# Swapping residues in a nanobody against ribonuclease P protein component

Target, the ribonuclease P protein component from Lentisphaerota: MGRDPVQFGKATLKKEEKLCLHSEFDYVRCSGREFPGRLMLMVVAESPNPSGGIPRFGVICSRRFSGKAVIRNRARRLIKESFRLIKNNIRPCNVLFITRKALLGKKLLDVQKEMMYLLAKANFWIKND

Starting nanobody, numbered sequentially along the chain: QVQLQESGGGLVQAGGSLRLSCAASGITISDYDVAWYRQTPGKQRERIAIISILGRINYVDSVKGRFTISRDDAKNTMYLQMNSLIPEDTAVYYCNLSLMSPDDYENFWGRGTQVTVSS

Predicted starting complex, target first:
């Protein structure tokens, strides 16, 4: 149930929801606050857009996580899919997720659960009440 | 072998100033983000100042206007000028070099230097 939360229609990621530029990563690192988790380190900053904007994310997955590209790409996909499934409950922000070794072998639900916890701890989670 | 060595800590009265230095060897600081962190017993280490690779500078609110981070590439050394010190600034201060990109994550720490601000 938690792996595939039901949303009316498909939840797709748009290109503008992904951080791509060096300057965008630099902004989050410099302006953001760090929230360490067991599976990932989250660094989150307010959106640079004064009118709000959308939640945008990036992933950092280095060779220190794994020397195998297949394993790194799976970890990136887990982070991407977790974000995609919960993004409608995230306030506008720019956020980076840095993979940690404990993420190896974890499933989508594990990653999603910690991501929600960290976002709530950072006050970027929108509660539906 | 990468080594970061902090110096300049010590005991100072409230209202006073200190300048922390961090000398790097085995690594070139201009290739990294440079930052200062501090930690009090029982709390998580917090970043208080950063100069990014792209030259962006930021401070946490509690030190803005009082602390200034800088670097001297010729000496391979970074600094933290701390003015108008208050007892709440008492902590172990660590210098840090980091690199974060989609494919790279590197993080180097100094051993720390104690700063104690008496009332």
């Amino acid at each position: 149930m938690g792996r595939d939360p039901v949303q009316f229609g498909k939840a797709t990621l748009k290109k503008e929801e992904k951080l791509c530029l060096h300057s965008e990563f630099d902004y989050v690192r410099c302006s953001g606050r760090e929230f360490p988790g067991r599976l990932m380190l989250m660094v989150v900053a307010e959106s640079p857009n004064p009118s709000g904007g959308i939640p945008r994310f990036g992933v950092i997955c280095s060779r220190r996580f794994s020397g195998k590209a297949v394993i790194r790409n799976r970890a990136r996909r887990l982070i991407k899919e977790s974000f995609r499934l919960i993004k409608n409950n995230i306030r506008p922000c720019n956020v980076l997720f840095i993979t940690r070794k404990a993420l190896l072998g974890k499933k989508l639900l594990d990653v999603q659960k910690e991501m929600m916890y960290l976002l709530a701890k950072a006050n970027f989670w929108i509660k539906n009440d | 072998q990468v080594q970061l060595q902090e110096s300049g800590g010590g005991l100072v009265q409230a209202g006073g100033s200190l300048r922390l230095s961090c000398a790097a060897s085995g690594i070139t600081i201009s290739d990294y983000d440079v930052a200062w962190y501090r930690q009090t017993p029982g709390k998580q280490r917090e970043r208080i100042a950063i100069i990014s690779i792209l030259g962006r500078i930021n401070y946490v609110d509690s030190v803005k206007g009082r602390f200034t981070i800088s670097r001297d590439d010729a000496k391979n050394t970074m600094y933290l000028q701390m003015n108008s010190l208050i007892p709440e600034d008492t902590a172990v201060y660590y210098c840090n070099l980091s690199l974060m990109s989609p494919d790279d994550y590197e993080n180097f720490w100094g051993r720390g230097t104690q700063v104690t601000v008496s009332s």

All structures and binding outcomes here are computed predictions, with no experiment behind them.

## Candidate 1: I53T

Should I53T be made, recognition of the target is predicted to improve. In CDR2, I53 only grazes target D26, and T53 only grazes target H22, so the contacts do not explain the gain. A smaller, more polar side chain may simply suit these polar neighbours. This candidate becomes the template, the best design so far and the one on which new swaps are made.

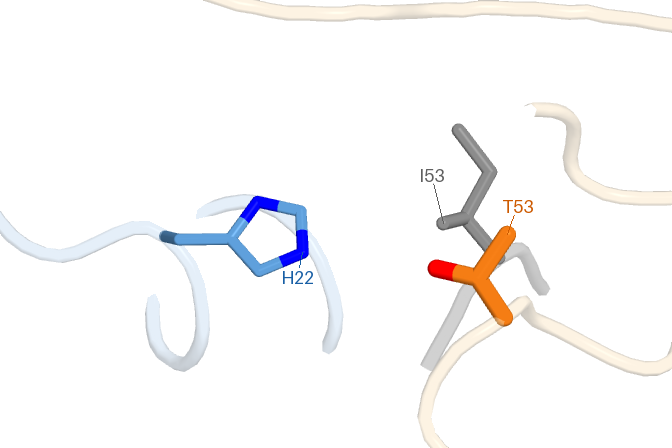
I53T beside target H22, with the old side chain in gray, the new one in orange and target residues in blue. Dashes in these pictures mark polar contacts in a single prediction; the discussion ignores those that don't recur across predictions.

## Candidate 2: T53W

Computed against the template, T53W is strongly negative for binding. Despite its size, the tryptophan makes only glancing contact with target H22 and D26. Elsewhere, binder Y37 gains a hydrogen bond to target E34 and binder N58 meets target C30, without rescuing the design. A bulky ring probably finds no useful seat here, and T53 stays.

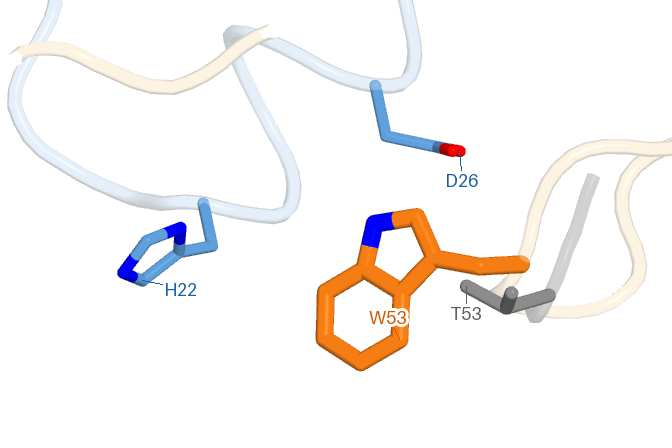
T53W with target H22 and D26.

## Candidate 3: L54W+P102L+Y105M

The modelled interface for L54W+P102L+Y105M is likely far worse than the template's. In the template, L54 of CDR2 rests on target H22, S23 and D26. In CDR3, P102 lies against target F25 and shares a backbone hydrogen bond with target C61, while Y105 covers target I98. The variant cannot be placed reliably on the target, so its contacts are unknown and no single swap can be blamed.

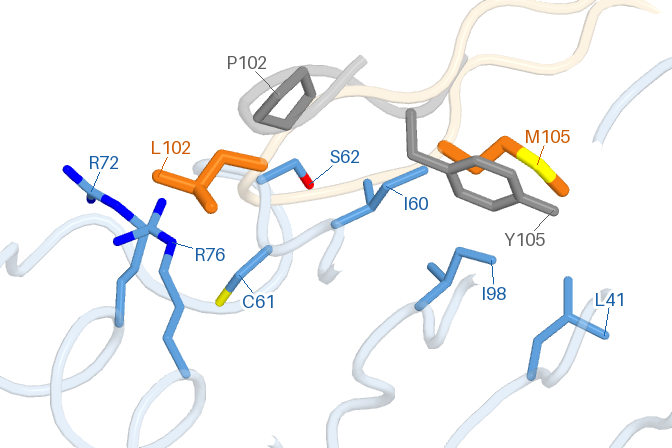
P102L+Y105M laid onto the template's pose, with target residues including I60, C61 and I98.

## Candidate 4: Y105A

Following Y105A, the nanobody is expected to bind much less tightly. Y105 leans on target I98 and makes a backbone hydrogen bond with target R64, whereas alanine merely brushes target I60, S62 and R64. Binder I50 and N96 also lose contacts with target R29. This lone swap suggests that the hydrophobic strand surface needs more cover than a methyl group gives. Y105 stays.

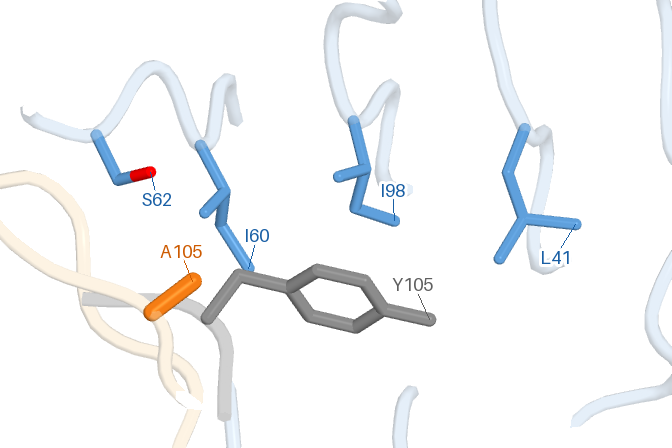
Y105A with target L41, I60, S62 and I98.

## Candidate 5: S52D+D103G

The S52D+D103G variant shows reduced predicted binding. In CDR2, S52 hydrogen-bonds to target D26; aspartate touches target C30 but puts a second negative charge beside D26. In CDR3, glycine gives up the salt bridge from D103 to target R76. Binder L54 also loses its packing against the target helix. Either the repulsion or the missing charge pair could be responsible, and neither swap is kept.

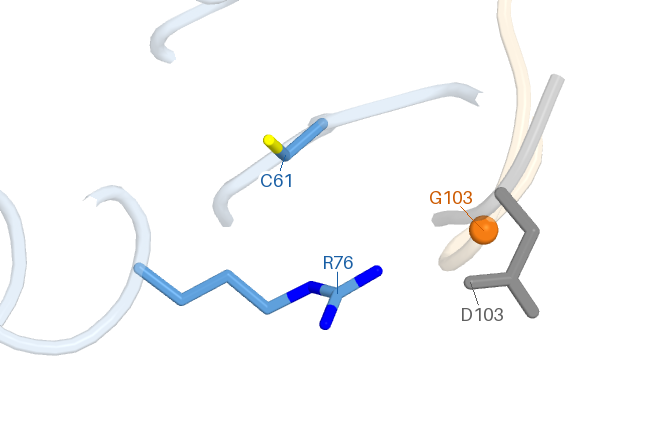
D103G with target C61 and R76.

## Candidate 6: T53S+S98N+D104N

Should T53S+S98N+D104N be made, recognition is expected to improve. In CDR3, N98 keeps the hydrogen bond that serine makes to target R29, and its longer side chain also settles against that arginine. Binder position 53 remains marginal to the interface, as does 104 beside target I60 and S62. The added packing is a plausible cause, although no candidate isolates it. All three swaps enter the template.

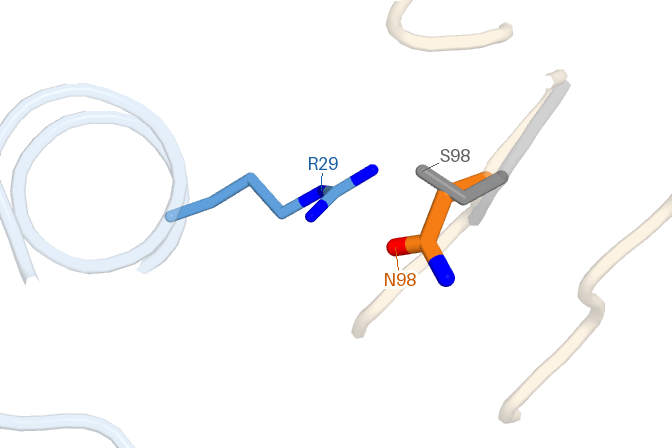
S98N with target R29.

## Candidate 7: D33E+N98Q+Y105I

Set against the template, D33E+N98Q+Y105I computes as strongly unfavorable. E33 in CDR1 retains a salt bridge to target R29 and no longer crowds the like charge of target D26. However, Q98 keeps only the hydrogen bond to R29, and binder I50 and N96 lose contacts with that arginine too. I105 lies on target I60 and S62, abandoning the tyrosine's contacts with target I98 and R64. Either set of losses may matter, and the template stands.

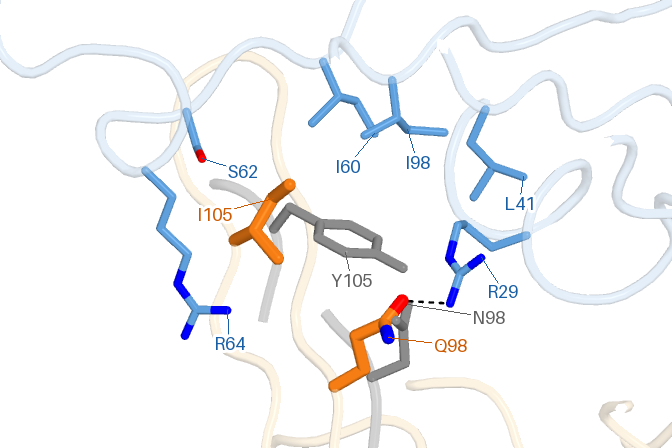
N98Q+Y105I with target residues including R29, I60, S62 and I98.

## Candidate 8: L54S

With L54S, the predicted interface is likely worse than the template's. Leucine spreads across target H22, S23 and D26, while serine offers just a hydrogen bond to D26. That bond, which must compete with water, apparently does not repay the lost packing. L54 is retained.

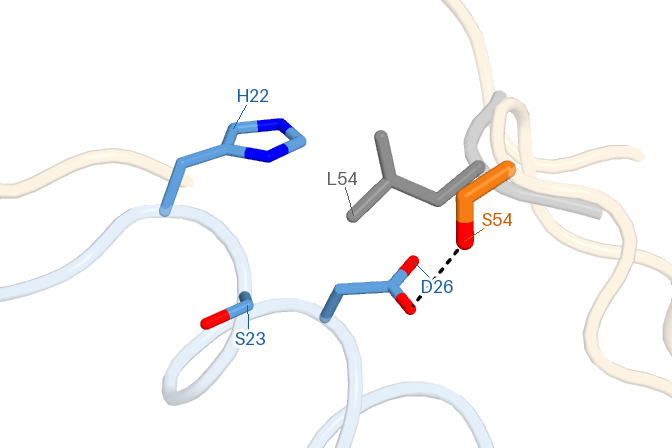
L54S with target H22, S23 and D26.

## Candidate 9: L54T

After L54T, the nanobody is predicted to hold the target less tightly. Threonine likewise trades the leucine's packing for a hydrogen bond to target D26. Binder I50 and N96 lose contacts with target R29, though binder M100 gains a backbone hydrogen bond there. The two small polar swaps suggest that even a polar helix face can benefit from a nonpolar cover, and leucine again stays.

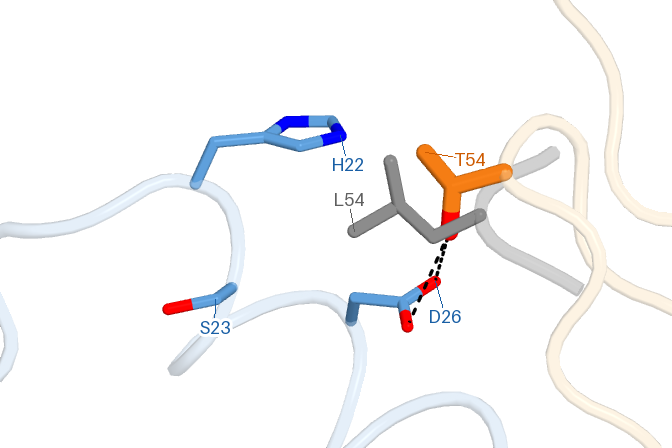
L54T with target H22, S23 and D26.

## Candidate 10: S52T+S53T

The S52T+S53T variant shows improved binding in the prediction. T52 preserves the hydrogen bond to target D26 and, with an extra methyl group, also nestles against target D26 and C30. The restored T53 only skims the target, as serine does, while binder L54 gains a backbone hydrogen bond to D26. The contacts point to position 52, but the swaps are not tested separately. Both join the template.

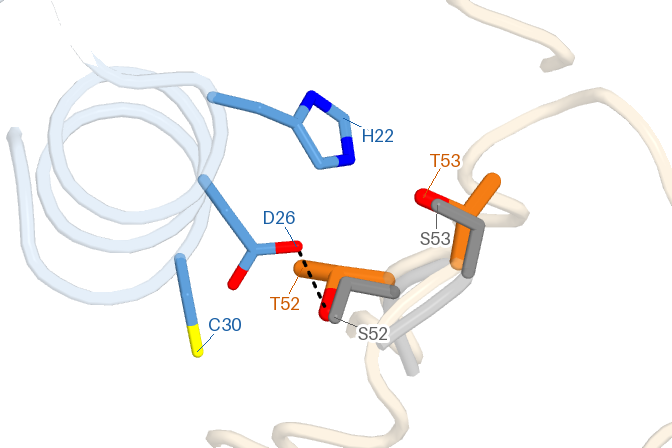
S52T+S53T with target H22, D26 and C30.

## Candidate 11: I50F

The computed effect of I50F on binding is sharply negative. Both side chains at this CDR2 position press against target R29 and C30. With phenylalanine, however, binder L54 loses its backbone hydrogen bond to target D26, and binder N96 its hydrogen bond to R29. The larger ring may push neighbouring contacts out of alignment, and the template keeps I50.

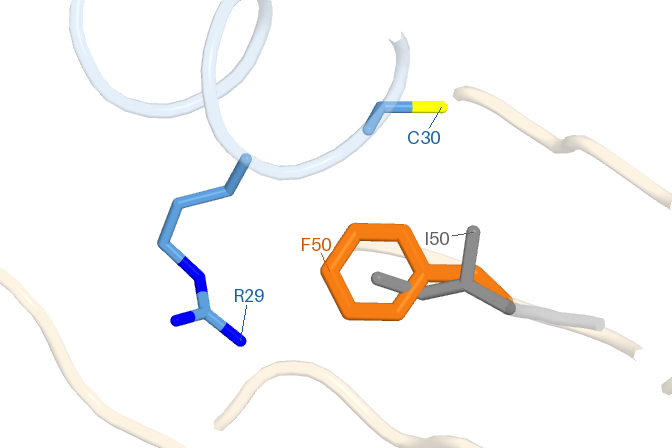
I50F with target R29 and C30.

## Candidate 12: I50R+L54F+R56Y

For I50R+L54F+R56Y, the modelled interface is likely much poorer than the template's. R50 hydrogen-bonds to the backbone of target R29 but brings two positive charges together. F54 touches only target D26. Y56 makes no lasting contact, whereas R56 forms a salt bridge with D26 and lies along target Y27 and C30. Binder T52 also loses its hold on D26. The damage spans CDR2 and cannot be assigned to one swap; none is kept.

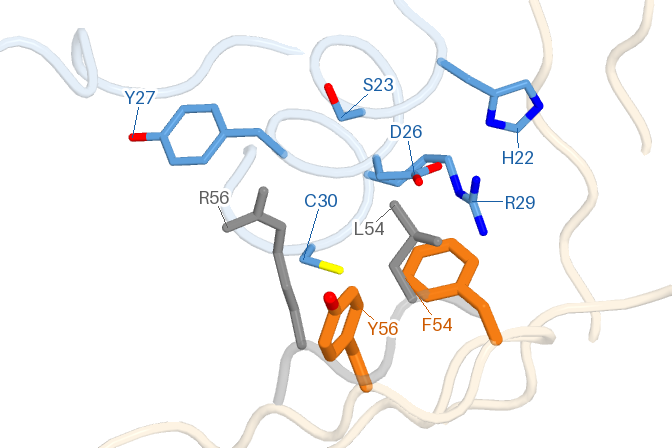
L54F+R56Y with target residues including H22, D26, Y27 and C30.

## Candidate 13: D103E+Y105F+N107F

Following D103E+Y105F+N107F, binding is expected to weaken. Glutamate keeps the charge of D103 yet fails to form its salt bridge with target R76. F105 still covers target I98, and both new phenylalanines reach target R64, but binder I50 and N96 lose contacts with target R29. The extra aromatic contact seems insufficient to offset these losses, and the template is unchanged.

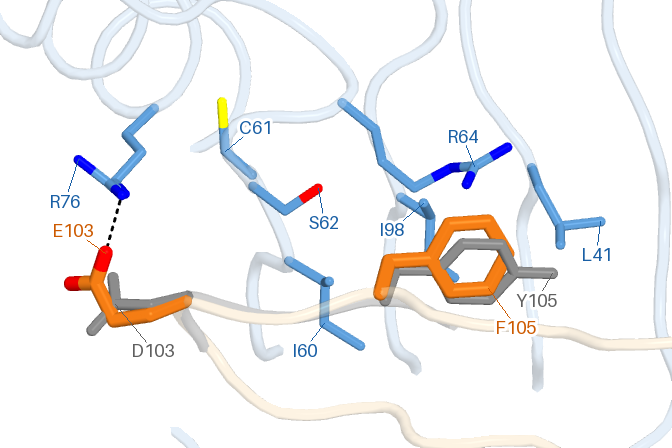
D103E+Y105F with target residues including R64, R76 and I98.

## Candidate 14: M100L+Y105N

The M100L+Y105N variant shows greatly reduced predicted binding. In CDR3, M100 spans target R29 and I60; leucine leaves R29 and sits on target I60 and I98. N105 makes a backbone hydrogen bond with target R64 but no longer covers I98. The result agrees with Y105A, although M100L may contribute. Both swaps are dropped.

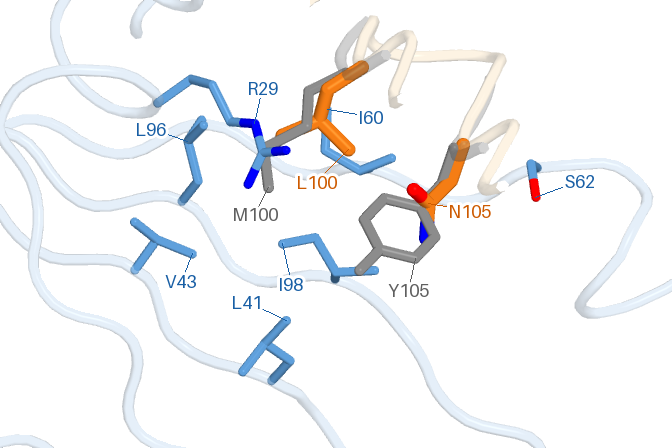
M100L+Y105N with target residues including R29, I60 and I98.

## Candidate 15: P102I

Should P102I be made, recognition is predicted to deteriorate. Isoleucine still meets target F25, but the backbone hydrogen bond with target C61 disappears, along with the salt bridge from binder D103 to target R76. Proline restricts the backbone and probably holds CDR3 in a shape that supports both bonds. P102 stays.

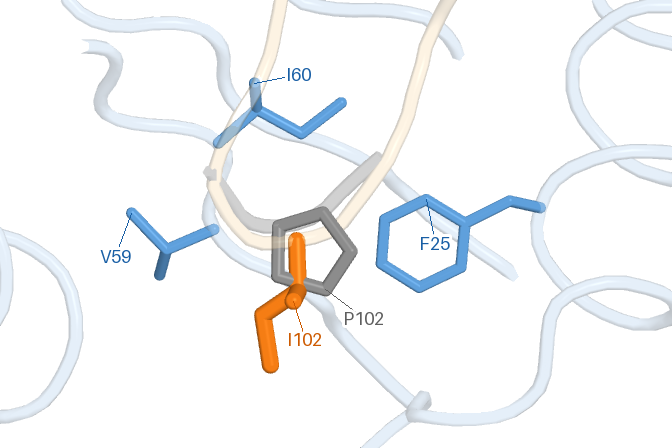
P102I with target F25, V59 and I60.

## The final design

The best design is candidate 10, which differs from the start by S52T+I53T+S98N+D104N. Its predicted binding is far better than that of the starting nanobody, and its interface is modelled with confidence.

Final sequence: QVQLQESGGGLVQAGGSLRLSCAASGITISDYDVAWYRQTPGKQRERIAIITTLGRINYVDSVKGRFTISRDDAKNTMYLQMNSLIPEDTAVYYCNLNLMSPDNYENFWGRGTQVTVSS

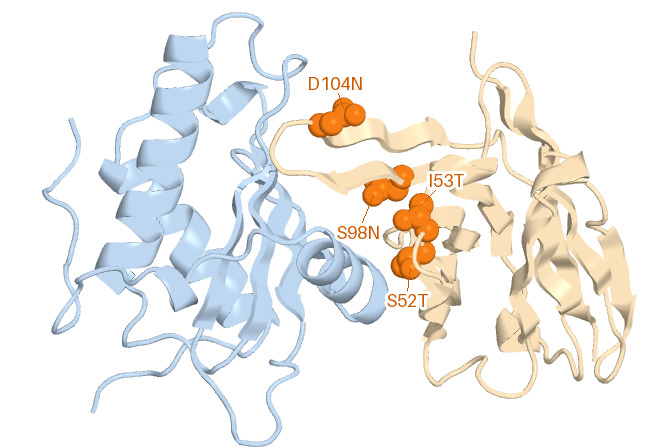
The whole final complex, with the target in pale blue, the binder in pale orange and side chains that differ from the start as orange spheres.

## What this target wants from a binder

Along the target helix from H22 to C30, the predictions favor a closely fitted CDR2. Aliphatic I50 and L54 supply packing, T52 offers a hydroxyl to target D26, and R56 pairs with that same acid. Position 53 does best with a small polar residue. Binder N58 and framework R47 hydrogen-bond to the helix backbone.

In CDR3, the favored design surrounds target R29 with the amides of N96 and N98 and the flexible chain of M100. It keeps proline at 102 against target F25 and C61, aspartate at 103 for target R76, and an aromatic ring at 105 over target I98. Support is most direct for binder positions 50, 53, 54, 102 and 105, where single swaps are tested; the rest is inferred from contacts and combined swaps.

The predictions disfavor bulky rings at binder positions 50 and 53, small polar residues at 54, and loss of the proline at 102 or the ring at 105. Less directly, they argue against adding like charges beside target D26 or R29. What they favor is modest change that leaves existing packing and hydrogen bonds in place.